Researcher: The surface this antibody Fv covers is a patch of strands and loops, rich in arginine and serine, on a putative SPP1-family phage head-tail adaptor from Aurantimonadaceae.

The target sequence is: MPNAGSLKERIAFDAPVMSRDEYGGTVIGWEERTSCRAGLQYRNGGEQVMADRLSGTQTAVITVRRSSATAIITPQWRARDVRSGTIYNIREVRLPPDDPSVVEIMAQSGVAV

The starting Fv is: VH: EVQLVESGGGLVQPGKSLKLSCEASGFDFDDYGMHWVRQAPGRGLESVAYINDDGSTIKYADAVKGRFTVSRDNAKNLLFLQMNILKSEDTAMYYCARDQNGLDYWGQGTMVTVSS VL: DIQMTQSPSSLPASLGDRVTINCQASQDINIYLNWYQQKPGKAPKLLIYYADKLADGVPSRFSGSGSGRDSSFTISSLESEDIGSYYCQQVYNMIQTFGPGTKLEIK

Backbone model:
Amino acid sequence: MPNAGSLKERIAFDAPVMSRDEYGGTVIGWEERTSCRAGLQYRNGGEQVMADRLSGTQTAVITVRRSSATAIITPQWRARDVRSGTIYNIREVRLPPDDPSVVEIMAQSGVAV
Amino acid sequence: EVQLVESGGGLVQPGKSLKLSCEASGFDFDDYGMHWVRQAPGRGLESVAYINDDGSTIKYADAVKGRFTVSRDNAKNLLFLQMNILKSEDTAMYYCARDQNGLDYWGQGTMVTVSS
Amino acid sequence: DIQMTQSPSSLPASLGDRVTINCQASQDINIYLNWYQQKPGKAPKLLIYYADKLADGVPSRFSGSGSGRDSSFTISSLESEDIGSYYCQQVYNMIQTFGPGTKLEIK
């Protein structure tokens, strides 16, 4: 799965950027830190899929090659599918001990109607 | 085996241009971000530029912004650094390096000397 | 840019010594700090990534620790092949910045 042939999507990772408007209020924007090839797998069946249906959200596992740009991703960042524009909230970032070449990202999107 | 080989260094006058190349082999070049790092004689390491796997994300050190351009040709396994408006401060050994868990493989470097 | 400092700038040491090199960042960089060794006339070599993780093929006498603004690098028992310069590098932001280096010499 995590070999080059399995990483067929392109996902951008944005970090939050805090600024102030002209009235001193806080505005949260986003700065793209990197984009890379990614494997995108939606959860099929089981408890998480059922919870997604009840809440109207969609959970995906995003797999990317580990690098200095991807190893620093945190749950405060967001993932963005470059082709579709779909935004995912990052829920968890895993550095699998059995595969030091990848980062696994549990990400969740809201269902837009 | 992973190999990175820089070329294109040389002696050049201030204000002139030079283009460096880095040829990659032994790995799937288009899967990795790449860096240019330089070292002035007798000095420490200084990051110059970063480019991600497909070239869509590029970052530069402040000292070279507007003068240097990093690019890549993934079909030919080549990384480039176009250096314009060269200054004496740009005199350094220039390395290309692969980004994985840190800069895990480096070339042997190519020397750029900017002198009148 | 995140500014990095290292201490000491030069470190004479004897074979078998425990050697410690310190690195400080101008802001909190969490664990996102790497260490490199550069032997005279050679390209740098990655030793430690993300504060405390040993790169492949690096001997276990090398170690790192720290978080936030302060990090350290340790050689538990100095060997003659360890002569060279040592650099920390913040990897919290692009562009990644290096410390000024520490020159390790056998006295």

Modeller: Every gain, loss or unchanged result we discuss, like every structure, is a computational estimate rather than a measurement. H: and L: mark the binder's heavy and light chains, and unprefixed residues belong to the target. Numbering is sequential along each chain.

Researcher: Take H:asparagine 101 to arginine, in CDR-H3. The asparagine rests against Arg66 and hydrogen-bonds to the Pro100 backbone. Is the mutant predicted to be a tighter or a looser binder?

Modeller: Far looser, with no reliable pose predicted. The long, positive side chain probably fits poorly where a small amide meets the backbone.

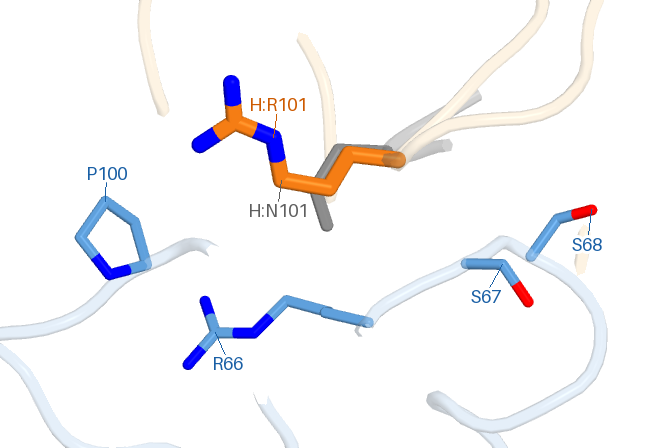
H:asparagine 101 to arginine near Arg66 and Pro100, with the old side chain gray, the new one orange and target residues blue. Throughout, dashed lines are the polar contacts of just the one model drawn; only those that persist from model to model count as bonds in the text.

Researcher: In CDR-H2, H:Asp54 lies against Arg10 and forms a salt bridge with it. Would H:aspartate 54 to threonine bind more tightly or more loosely?

Modeller: Much more loosely, by prediction, and the pose becomes uncertain. Threonine removes the charge, but its branched shape may also sit badly against Arg10.

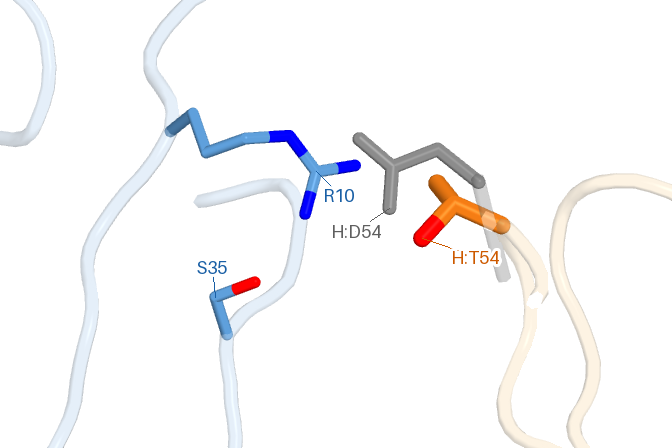
H:aspartate 54 to threonine, beside Arg10 and Ser35.

Researcher: Assume H:aspartate 99 to glycine, in CDR-H3. The aspartate sits against Ser68, hydrogen-bonding to its backbone and side chain. Is binding predicted to drop?

Modeller: Yes, sharply, and no dependable complex emerges. Glycine has no side chain to hold Ser68 and may also loosen the loop.

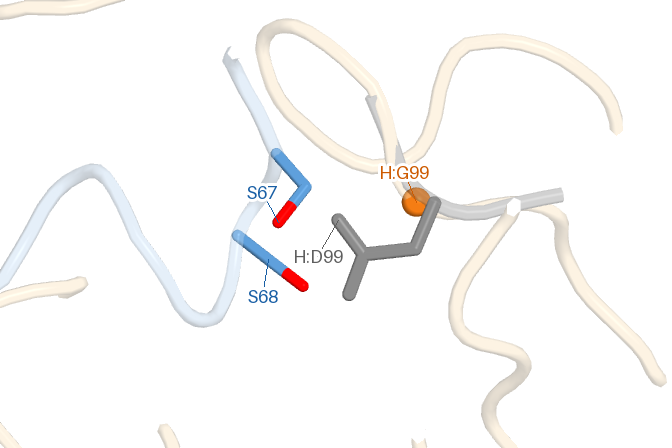
H:aspartate 99 to glycine, beside Ser67 and Ser68.

Researcher: Back at the Arg10 salt bridge, does H:aspartate 54 to asparagine make the Fv bind better?

Modeller: No, predicted binding stays about the same, so the aspartate remains. Asparagine still lies against Arg10 without the salt bridge, while H:Asp31 and H:Asn101 lose their packing against Arg65 and Arg66, respectively. Set beside threonine, this suggests that shape matters more than charge here.

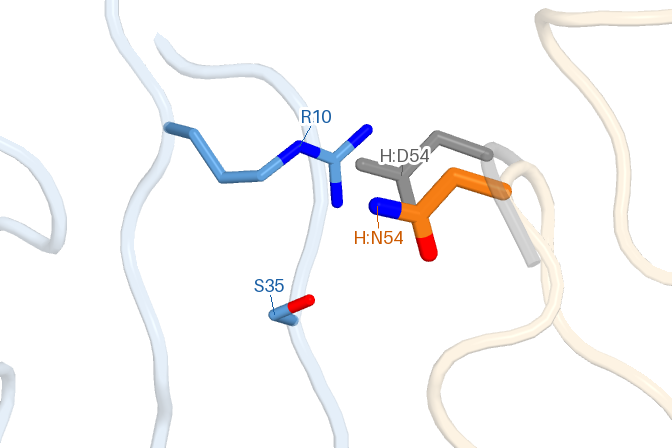
H:aspartate 54 to asparagine, beside Arg10 and Ser35.

Researcher: H:Tyr32, in CDR-H1, leans on Arg65 and hydrogen-bonds to it. Does H:tyrosine 32 to glutamate enhance binding?

Modeller: No, computed binding is essentially unaltered. Glutamate only grazes Arg65, and H:Asn101 slips off Arg66. Charge attraction may offset the lost contacts. The starting design is still the current lead.

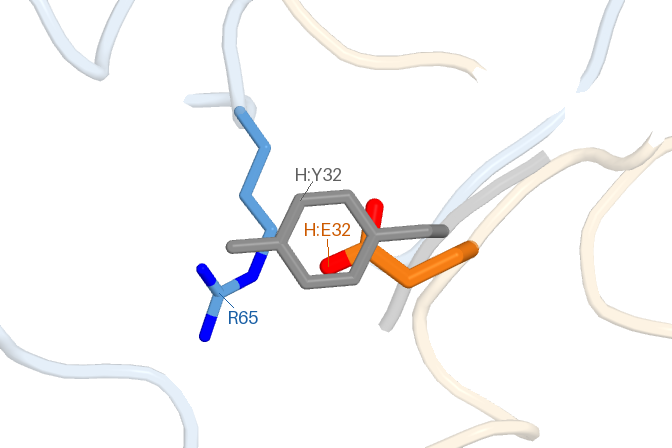
H:tyrosine 32 to glutamate, beside Arg65.

Researcher: H:aspartate 99 to serine puts a hydroxyl in place of the carboxylate that holds Ser68. Is that mutant tighter or looser than the current lead?

Modeller: Far looser in the prediction, without a trustworthy pose. As with glycine, the likely problem is losing aspartate's reach and hydrogen-bonding geometry.

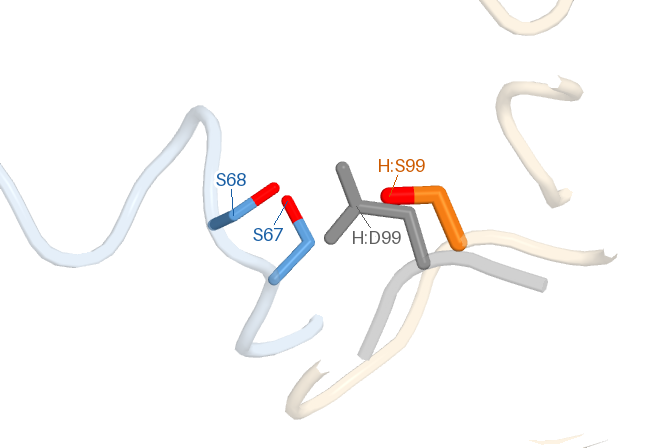
H:aspartate 99 to serine, beside Ser67 and Ser68.

Researcher: H:Gly33, in CDR-H1, makes no lasting contact with the target. Would H:glycine 33 to tyrosine bind more tightly or more loosely?

Modeller: More tightly, as modelled, and it becomes the current lead. The ring settles against Thr34, Cys36, Ser67 and Ala69, and the tyrosine hydrogen-bonds to Thr34 and the Ser35 backbone. Elsewhere, H:Gln100 gains a hydrogen bond to Arg65, and L:Tyr50 meets Arg66 as H:Asn101 leaves it. Tyrosine seems to fill vacant space between a target strand and loop.

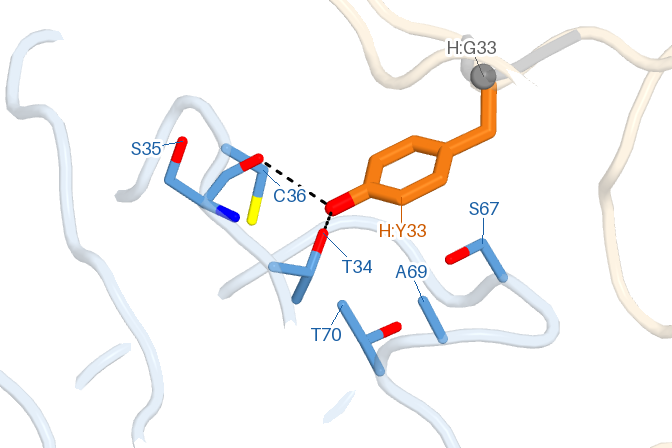
H:glycine 33 to tyrosine, with Thr34, Ser35, Cys36, Ser67 and Ala69.

Researcher: Suppose that lead takes H:asparagine 101 to leucine, replacing the amide bonded to the Pro100 backbone. Is binding predicted to drop?

Modeller: Yes, steeply, with no convincing placement on the target. Leucine is close in size, but its side chain cannot hydrogen-bond. Together with arginine, it suggests this spot needs something both compact and polar.

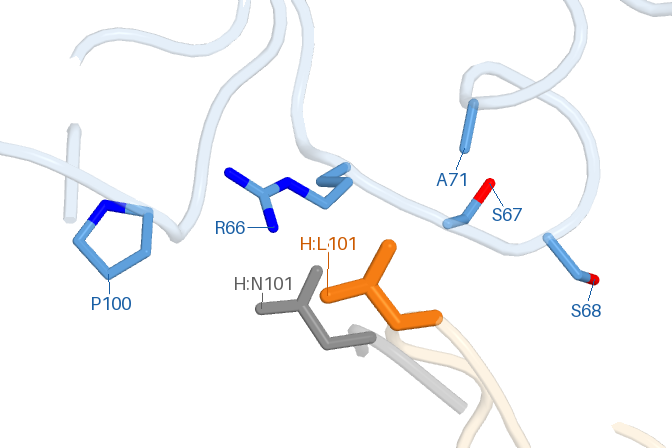
H:asparagine 101 to leucine, near Arg66, Ser68 and Pro100.

Researcher: In CDR-L1, L:Tyr32 touches Ile72 and now hydrogen-bonds to the Ala71 backbone. Does L:tyrosine 32 to phenylalanine make it bind better?

Modeller: Yes, predicted binding goes up, and the swap joins the current lead. The hydrogen bond goes, but the ring rests on both Ala71 and Ile72. This nonpolar patch apparently suits a plain ring better than one bearing a hydroxyl.

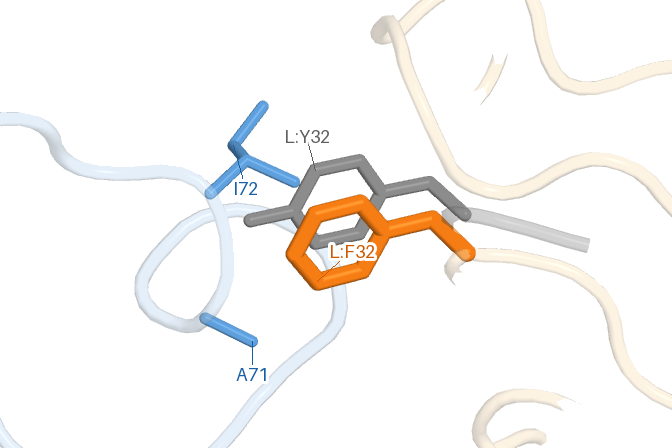
L:tyrosine 32 to phenylalanine, beside Ala71 and Ile72.

Researcher: L:Gln96, in CDR-L3, hydrogen-bonds to Ser68. Does L:glutamine 96 to arginine enhance binding?

Modeller: No, it greatly reduces predicted binding and leaves the pose unresolved. Arginine may crowd the space around Ser68, which H:Asp99 also holds.

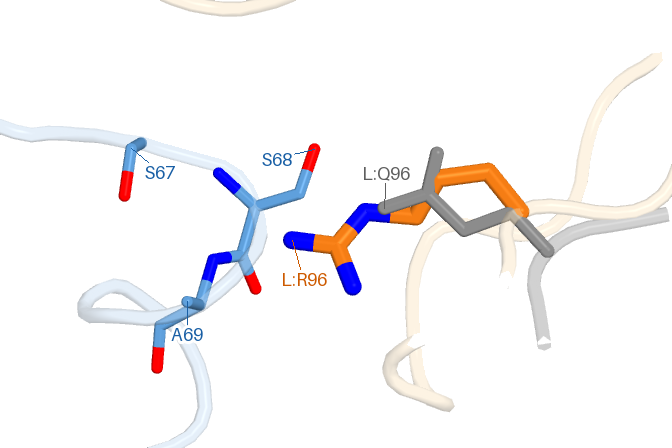
L:glutamine 96 to arginine, laid onto the earlier design's pose near Ser67, Ser68 and Ala69.

Researcher: In the current lead, H:Asp30 of CDR-H1 forms a salt bridge with Arg37. Is H:aspartate 30 to leucine tighter or looser?

Modeller: Neither; computed affinity roughly matches, and the swap is not kept. Leucine lies against Arg37, and that packing may make up for the salt bridge.

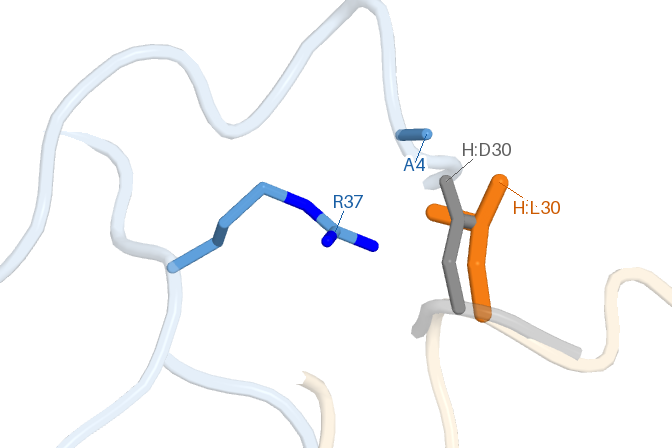
H:aspartate 30 to leucine, near Ala4 and Arg37.

Researcher: L:Val91, in CDR-L3, only brushes Ser68 and Ile72. Would L:valine 91 to phenylalanine bind more tightly or more loosely?

Modeller: More tightly, by prediction, so it is carried into the current lead. The ring fits against both residues, although L:Phe32 gives up its packing with Ala71. The larger side chain probably closes a gap that valine leaves open.

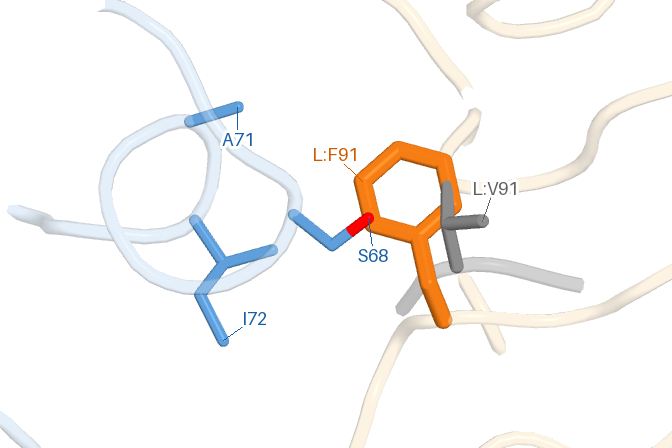
L:valine 91 to phenylalanine, with Ser68, Ala71 and Ile72.

Researcher: Assume L:asparagine 93 to aspartate, in the same loop, where the asparagine now scarcely reaches Arg33. Is binding predicted to drop?

Modeller: No, it is predicted to stay level, and the lead stands. Aspartate also hardly reaches Arg33, perhaps too little for its charge to help. Elsewhere, H:Asp31 picks up Ala4 and H:Gln100 hydrogen-bonds to Arg65, without net benefit.

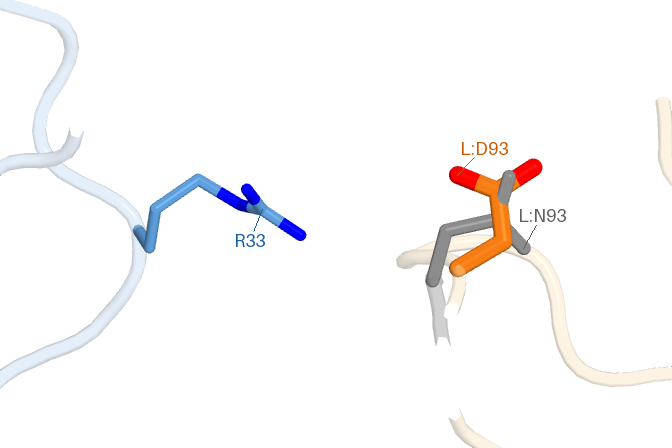
L:asparagine 93 to aspartate, near Arg33.

Researcher: H:Asp31, in CDR-H1, forms salt bridges with Arg37 and Arg65 and rests against the latter. Does H:aspartate 31 to phenylalanine improve binding?

Modeller: No, modelled binding stays about the same, so aspartate remains. The ring spreads over Asn3, Ala4, Leu7, Arg37 and Arg65, apparently an even trade of charge pairing for packing.

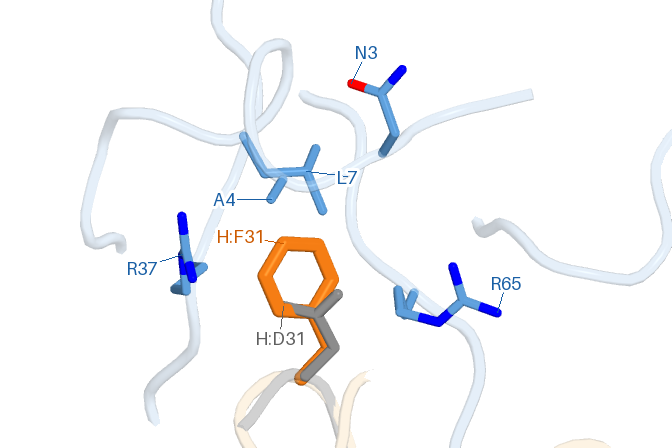
H:aspartate 31 to phenylalanine, with Asn3, Ala4, Leu7, Arg37 and Arg65.

Researcher: L:phenylalanine 91 to asparagine replaces the ring against Ser68 and Ile72 with an amide. Does it enhance binding?

Modeller: No, it reduces predicted binding, and phenylalanine stays. Asparagine touches Ser68 and hydrogen-bonds to its side chain and backbone, while H:Gln100 gains a bond to the Arg66 backbone. But this position loses Ile72, and that nonpolar contact seems worth more than the added hydrogen bonds.

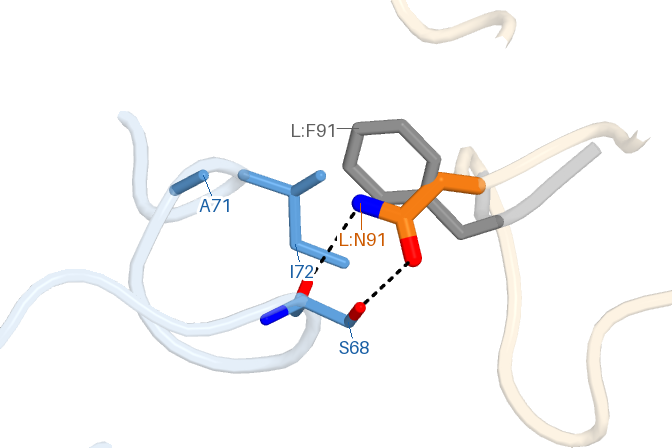
L:phenylalanine 91 to asparagine, with Ser68, Ala71 and Ile72.

Researcher: H:Asp53, in CDR-H2, forms a salt bridge with Arg10, touches Cys36 and hydrogen-bonds to the Arg37 backbone. Is H:aspartate 53 to asparagine tighter or looser than the current lead?

Modeller: Far looser, as computed. Asparagine holds no stable contact, H:Tyr32 loses its hydrogen bond to Arg65, and H:Tyr33 loses its Thr34 packing and its bond to the Ser35 backbone. Unlike at H:Asp54, the carboxylate itself seems necessary, perhaps steadying the neighbouring contacts too.

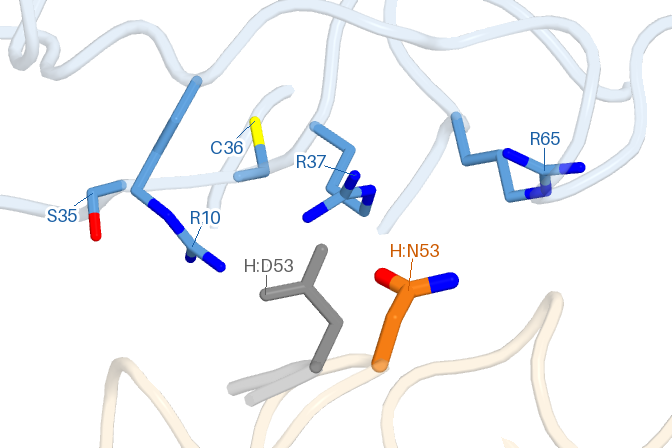
H:aspartate 53 to asparagine, near Arg10, Cys36 and Arg37.

Researcher: H:Gln100, in CDR-H3, lies against Ser101 in the current lead. Would H:glutamine 100 to valine bind more tightly or more loosely?

Modeller: Neither; it is expected to bind about as well, and is not kept. Valine skims Arg66, Ser67 and Ser68, H:Asn101 gains a hydrogen bond to Arg66, and H:Tyr33 loses its Thr34 packing. These shifts may cancel out.

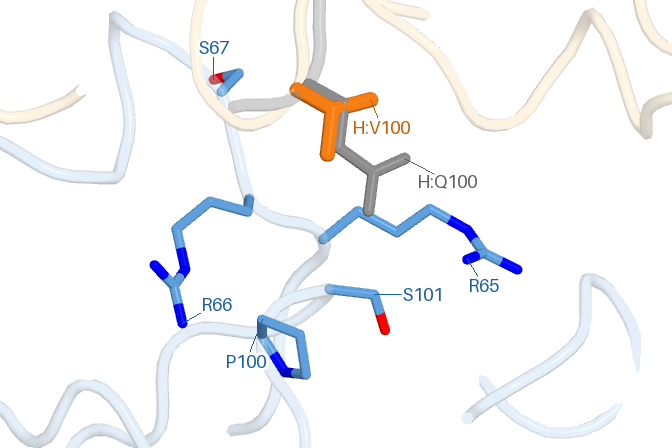
H:glutamine 100 to valine, near Arg66, Ser67 and Ser101.

Researcher: Which design comes out best overall?

Modeller: The one combining H:glycine 33 to tyrosine, L:tyrosine 32 to phenylalanine and L:valine 91 to phenylalanine. It is predicted to bind far better than the starting Fv, with a confidently modelled interface.

Its sequence is: VH: EVQLVESGGGLVQPGKSLKLSCEASGFDFDDYYMHWVRQAPGRGLESVAYINDDGSTIKYADAVKGRFTVSRDNAKNLLFLQMNILKSEDTAMYYCARDQNGLDYWGQGTMVTVSS VL: DIQMTQSPSSLPASLGDRVTINCQASQDINIFLNWYQQKPGKAPKLLIYYADKLADGVPSRFSGSGSGRDSSFTISSLESEDIGSYYCQQFYNMIQTFGPGTKLEIK

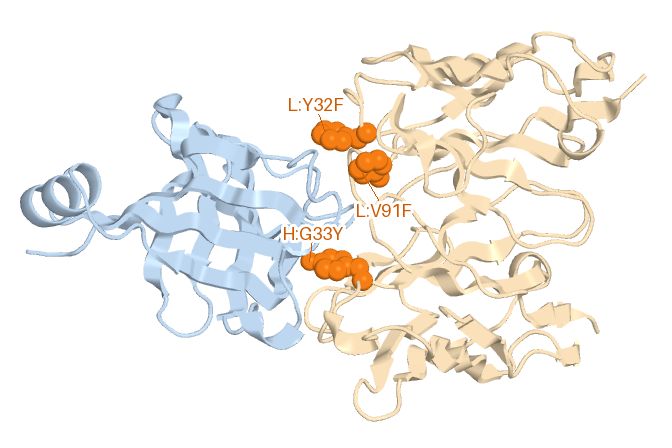
The whole final complex, with the target pale blue, the binder pale orange and the side chains that differ from the start as orange spheres.

Researcher: So what does this target want from a binder?

Modeller: The predictions favor a closely fitted polar core: H:Asp53 against Arg10 and the Arg37 backbone, H:Asp99 and L:Gln96 on Ser68, and H:Asn101 on the Pro100 backbone. H:Asp54 can give way to the similarly shaped asparagine, but not to threonine.

Around that core, they favor aromatic rings: H:Tyr33 spanning the Thr34 strand and the Ser67 loop, and the nonpolar L:Phe32 and L:Phe91 against Ile72. H:Asp30, H:Asp31, H:Tyr32, H:Gln100 and L:Asn93 each tolerate the swap tried, without gain.

They argue against arginine in place of L:Gln96 or H:Asn101, leucine in place of H:Asn101, shortening H:Asp99, neutralizing H:Asp53, or trading L:Phe91 for a small amide. Despite the target's many arginines, the added acidic side chains bring no predicted benefit. The gains come from fitting rings against the surface while leaving the polar core intact.